A minibinder against a cyanobacterial PIN domain protein

The surface that the binder covered on this PIN domain-containing protein from Cyanophyceae had two parts: a helical face of nonpolar side chains bordered by acidic ones, and an exposed strand edge with its neighboring loops. The binder, 93 residues long, laid two helices and an extended C-terminal loop across them. All structures and outcomes described here were computed, and no affinity was measured.

Target sequence: MIHVVNLCEVYYNFYCDIGESETEKLIQELSDINIKTRFDLSSKFWRQVSQYKALIKRISLADCFALTLANQEKGILLTSDRKEFEPIIPLNICQINFIR

Starting binder sequence: QLKPKNGYKYSPSSLKIIQSLINIVEYLGLPDSKLYKRLKELQSDAIEFLIYFNPDGTPKSKKEIGEAIKEVKRIVENPEGVSPNIVVPKDLQ

Computed backbone of the complex, before any changes:
Amino acid sequence: MIHVVNLCEVYYNFYCDIGESETEKLIQELSDINIKTRFDLSSKFWRQVSQYKALIKRISLADCFALTLANQEKGILLTSDRKEFEPIIPLNICQINFIR
Amino acid sequence: QLKPKNGYKYSPSSLKIIQSLINIVEYLGLPDSKLYKRLKELQSDAIEFLIYFNPDGTPKSKKEIGEAIKEVKRIVENPEGVSPNIVVPKDLQ
């Protein structure tokens, strides 16, 4: 699963490079392998996002959405961004698996 | 003479995302998926563009190509700074 805020970052990068049609194919292909888009924005959800951003000012707001989703779903955050996420592991927000 | 393939112009950020998604699909064990095959094609196209062309689509010089190869290798080995950040269930096989 991927939060729509995190998907926006993927979308705009590809949109700039390969345009709308090819980008939409990529989004559909993500869904086809069961990477579902999440739209969580309940009062509890966005307050938790805000708390993580205040606690961990060095990380982006978008990263706080991914952390909140992983925490509330009790899932594993898959990321290639070791510099961003390794320092926050001691906070025990969620399990983080670094991809490469 | 030399033109970007299909007219597309790639950024280093796009290659980082492409490579991160490749790594995630490999982690998930889905190398036969349409997504994986398409990502490998995009990776090849992005690498070629970033090595041989400036952002405006004009060809790089030989010196610039040498530096671009080094930068592309760094990104492929470690696509830090831009990641899709996907959440998976703990009981993933």

Initially, the binder's first helix set I17, I18 and L21 against target F14, while L35 in its second helix lay among target L26, E29, L30 and I33. Binder residues 86 to 88 formed backbone hydrogen bonds with target M1, I76 and L78. Each variant was made from, and compared with, the best design so far, called the parent sequence.

The variant Y8->M/Y10->S scored level with the parent sequence. Both loop tyrosines had rested on target I18, and Y10 on target D17 as well, whereas their replacements only grazed these residues. The backbone hydrogen bond from binder S11 to D17 also disappeared. Aromatic rings appeared dispensable here, but with no gain the tyrosines stayed.

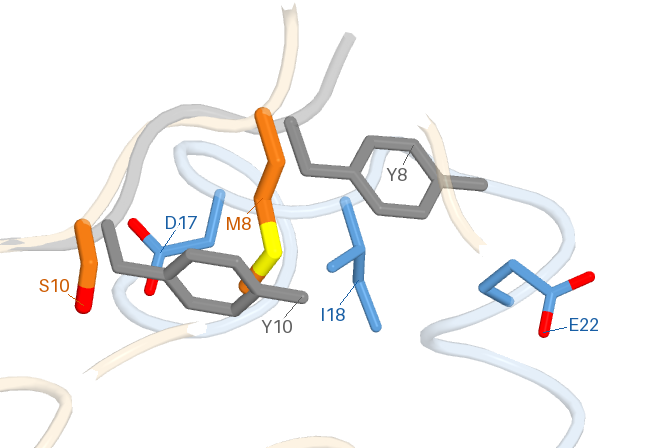
Y8->M/Y10->S beside target D17, I18 and E22, with old side chains in gray, new ones in orange and target residues in blue. The close-ups each come from a single predicted structure, whose polar contacts are dashed; the text goes by what most predictions agree on, which may be fewer bonds.

V87->Y gave a poorer predicted binder. Valine had fitted among target M1, L69, A70 and G75 while its backbone hydrogen-bonded to M1. Tyrosine kept only the packing against M1, and nearby binder S83 lost its hydrogen bonds to target T79 and S80. The ring was probably too large for a site suited to a compact, branched side chain.

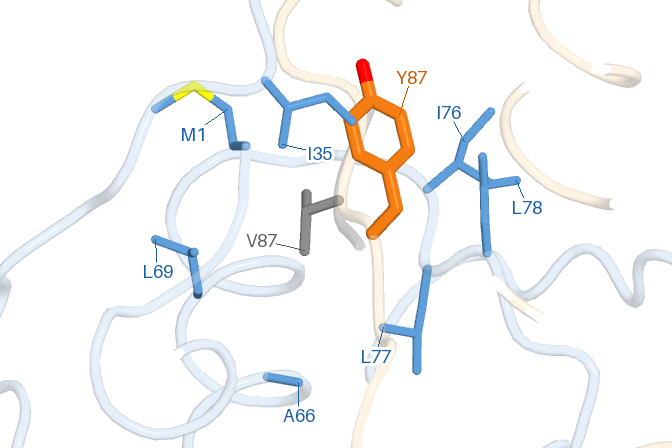
V87->Y among target M1, A66, L69, I76 and L77.

N85->G scored above the parent sequence. Asparagine had hydrogen-bonded to target D63 and T79 and leaned on target F85; glycine made only glancing contacts, including with target N6, A66 and L77. Meanwhile binder I24 gained packing on target L78, and binder N23 a hydrogen bond to target S80. Glycine may have relieved crowding or allowed an easier backbone conformation, outweighing the lost bonds. The change was carried forward.

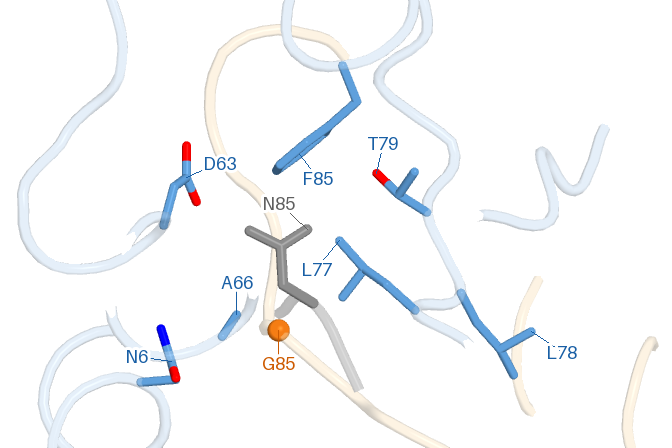
N85->G near target D63, A66, L77, T79 and F85.

With Y8->R/L30->K, the design became a better predicted binder, and both changes joined the parent sequence. Arginine lay on target I18 as tyrosine had, while lysine gave up leucine's contact with target I33. Elsewhere, binder L42 reached target F14, and binder S83 regained its hydrogen bond to T79. Added positive charge may have suited this acidic face, although no new salt bridge appeared and neither change was tested alone.

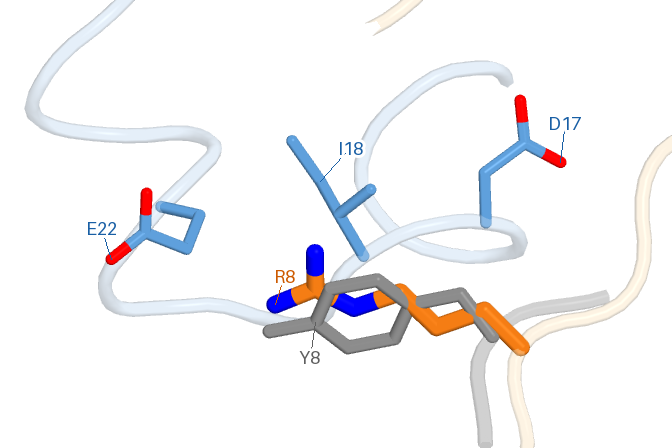
Y8->R beside target D17, I18 and E22.

L2->K left the score about where it was. Neither residue made lasting contact with the target from this N-terminal position, which probably explains the indifference. Leucine was retained.

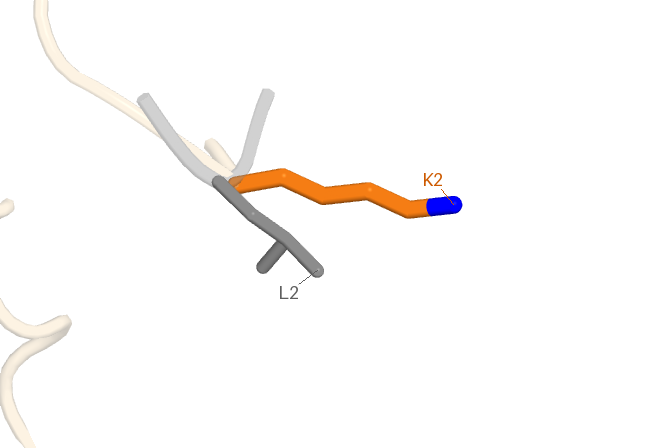
L2->K, with no target residue close enough to be drawn.

The variant R8->Y/E80->I scored below the parent sequence. The restored tyrosine still packed on target I18, and isoleucine settled against target D81, which glutamate had only brushed. Binder L42 lost target F14 and binder S83 lost its bond to T79, undoing two contacts that had arrived with R8. Either the loss of arginine or a nonpolar group beside a carboxylate could have been responsible.

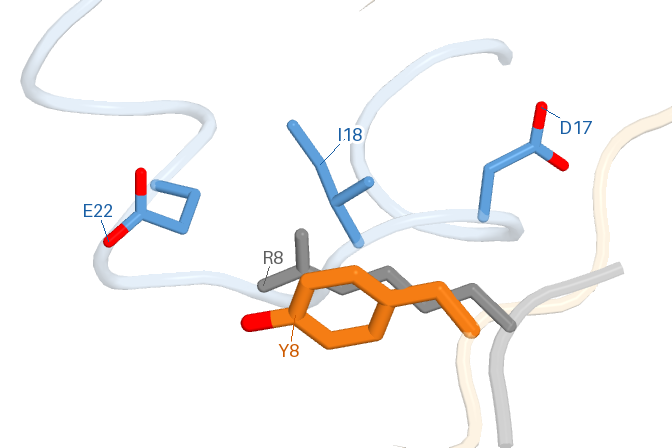
R8->Y next to target D17, I18 and E22.

S83->P/G85->N was a poorer predicted binder. Asparagine recovered its hydrogen bonds to target D63 and T79, but proline, lacking serine's hydroxyl, lost the bond to T79 and packed on target E9 instead of F85. The result agreed with the earlier preference for glycine, though proline's rigidity may also have strained the loop.

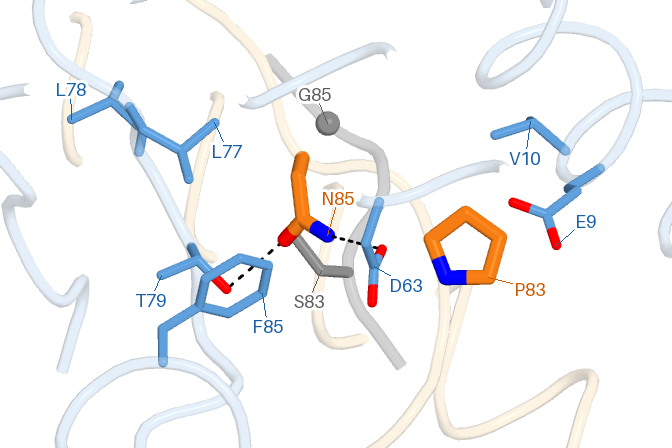
S83->P/G85->N among target E9, D63, T79 and F85.

The pair L21->S/K30->N also scored below the parent sequence. Leucine in the first helix had packed against target F14, which serine scarcely reached, while asparagine picked up a contact with target I33. Replacing a nonpolar partner of the phenyl ring with a small hydroxyl group was a plausible cost, but the two changes were not separated.

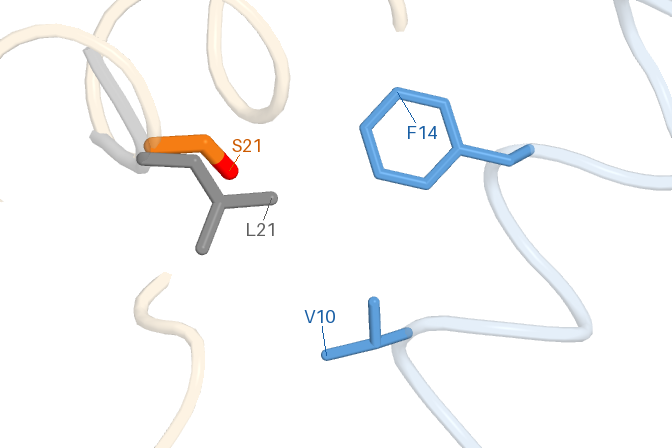
L21->S facing target V10 and F14.

Y10->G/R38->L scored about the same as the parent sequence and was not kept. Glycine shed the tyrosine's packing on target D17 and I18. In the second helix, leucine still touched target K25 and L26 but lost arginine's salt bridges to target E22 and E29, along with its repulsive closeness to K25. A new salt bridge from binder R8 to E22 and a backbone hydrogen bond from binder K9 to D17 may have compensated.

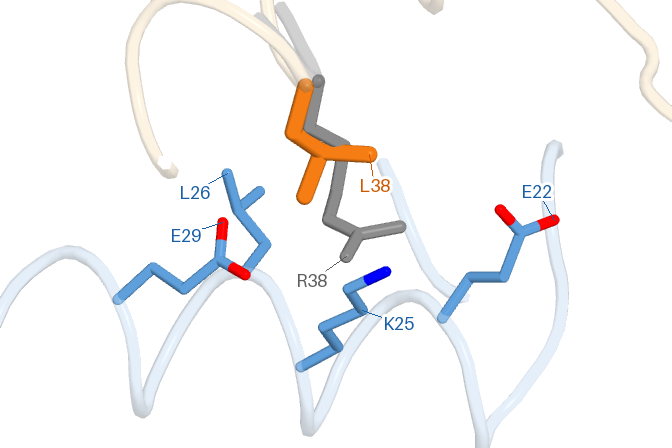
R38->L against target E22, K25, L26 and E29.

L35->F/R38->S was neither a better nor a poorer predicted binder, and the parent sequence stood. Phenylalanine covered the same target residues as leucine, namely L26, E29, L30 and I33. Serine replaced both salt bridges with a hydrogen bond to E29. Those bridges again seemed expendable, perhaps because ion pairs near solvent often contribute little.

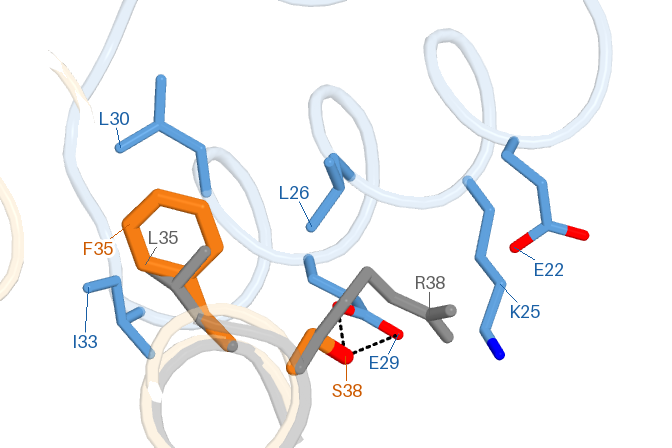
L35->F/R38->S along target E22, L26, E29, L30 and I33.

For V82->L/V88->E, the score was likewise little changed, and neither change was adopted. Position 82 stayed at the fringe of the interface near target D81. Glutamate at 88 preserved valine's backbone pairing with target I76 and its packing on target L78. Main-chain hydrogen bonds need no particular side chain, which may explain why a charge was tolerated.

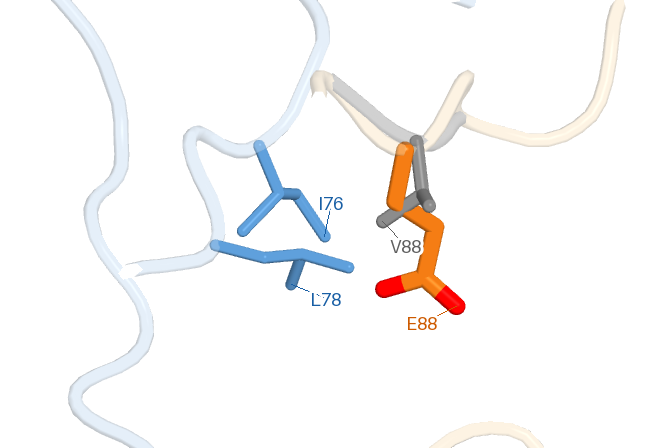
V88->E beside target I76 and L78.

R38->Y/E80->R scored below the parent sequence. Tyrosine traded the salt bridges for hydrogen bonds to target E22, while arginine at 80 packed on target D81 and brought its charge close to target K83. Binder S83 lost its hold on target T79 and F85. Since leucine and serine had been tolerated at 38, repulsion at 80 was a reasonable suspect, though the tyrosine's bulk could not be excluded.

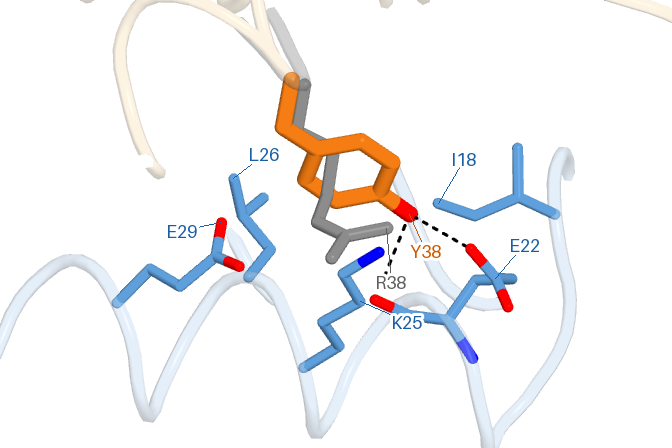
R38->Y near target E22, K25, L26 and E29.

N78->H scored on a par with the parent sequence. Asparagine had only skimmed target S80, and histidine found no stable partner, so little was apparently at stake in this loop position. Asparagine remained.

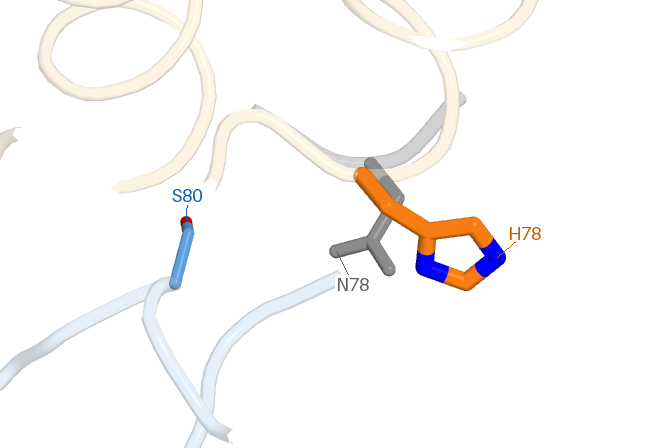
N78->H near target S80.

K34->Q/L35->K produced a much poorer predicted binder. Glutamine lost the contact K34 had made with target E29, and lysine at 35 left target L26, E29 and L30 to lie against D32 and I33. Farther away, binder L21 lost target F14, suggesting that the binder had shifted as a whole. The likeliest cause was the cost of burying a charge on a largely nonpolar patch, although the change at 34 may have contributed.

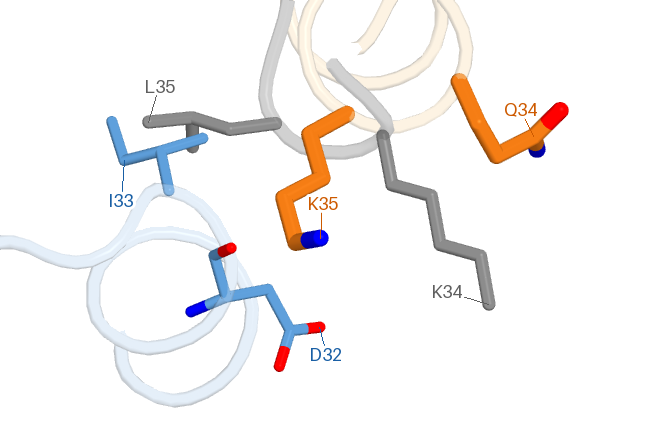
K34->Q/L35->K near target D32 and I33, with the old binder laid onto the new pose.

G85->F/P89->L scored below the parent sequence. Phenylalanine packed on target V10, away from the residues glycine had bordered, and binder S83 again lost target T79 and F85. Leucine at 89, like proline, hardly met target I76. The ring probably displaced the loop, though losing proline's conformational restraint could also have mattered.

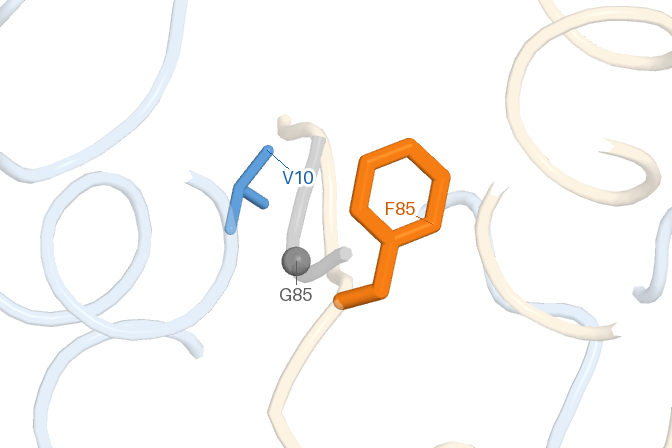
G85->F beside target V10, with the old binder laid onto the new pose.

L35->A/L42->I scored above the parent sequence, and both changes were kept. Alanine touched target E29 and L30 but no longer L26 or I33, while isoleucine preserved leucine's packing on target F14 and I18. Binder V25 and L28 now reached target I33 and I35, respectively, and binder R8 hydrogen-bonded to the backbone of target I18. A smaller residue at 35 may have let the helices settle closer, but the gain belonged to the pair.

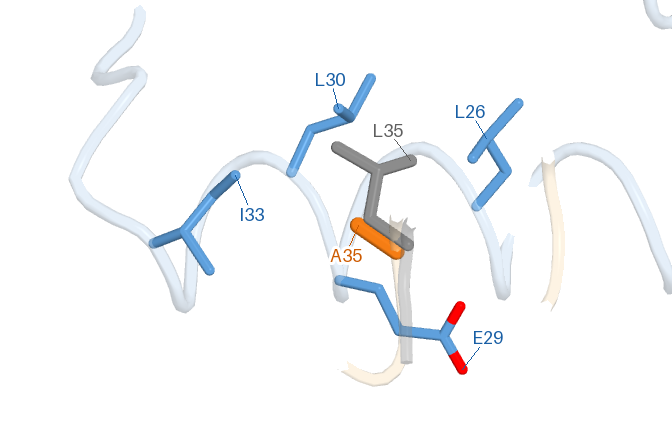
L35->A against target L26, E29, L30 and I33.

This variant was the best overall. Carrying Y8->R/L30->K/L35->A/L42->I/N85->G, it was a far better predicted binder than the starting design, and its interface was modelled with confidence.

Final binder sequence: QLKPKNGRKYSPSSLKIIQSLINIVEYLGKPDSKAYKRLKEIQSDAIEFLIYFNPDGTPKSKKEIGEAIKEVKRIVENPEGVSPGIVVPKDLQ

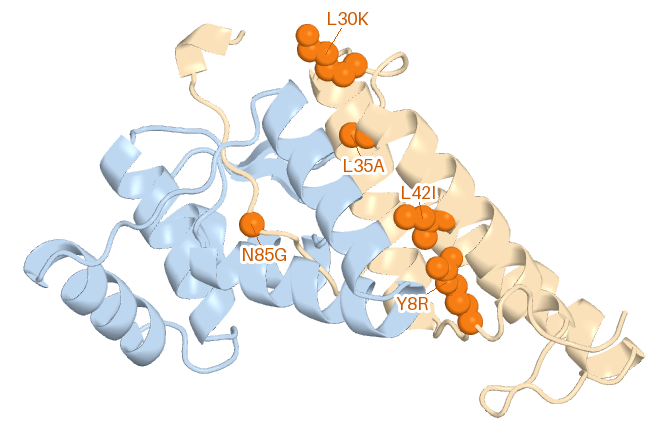
The final complex, with the target in pale blue, the binder in pale orange and side chains that differ from the start as orange spheres.

On the helical face, the predictions favored nonpolar cover for target F14, supplied by binder positions 17, 18, 21, 39 and 42, with 24, 25, 27 and 28 extending the packing to target L78, I99, I33 and I35. Of these, only 21 and 42 were varied. Position 35 accepted nonpolar residues of several sizes, with alanine in the best design, whereas lysine accompanied the largest decline. Arginine at 8 and lysine at 30 were favored as a pair, while the ring at 10 and the salt bridges at 38 appeared optional.

At the strand edge, the predictions favored backbone pairing through binder 86 to 88, a compact valine at 87, glycine at 85, and a serine at 83 able to reach target T79. They argued against tyrosine at 87 and asparagine at 85 and, less certainly because the changes came in pairs, against phenylalanine at 85, proline at 83, serine at 21, and isoleucine or arginine at 80.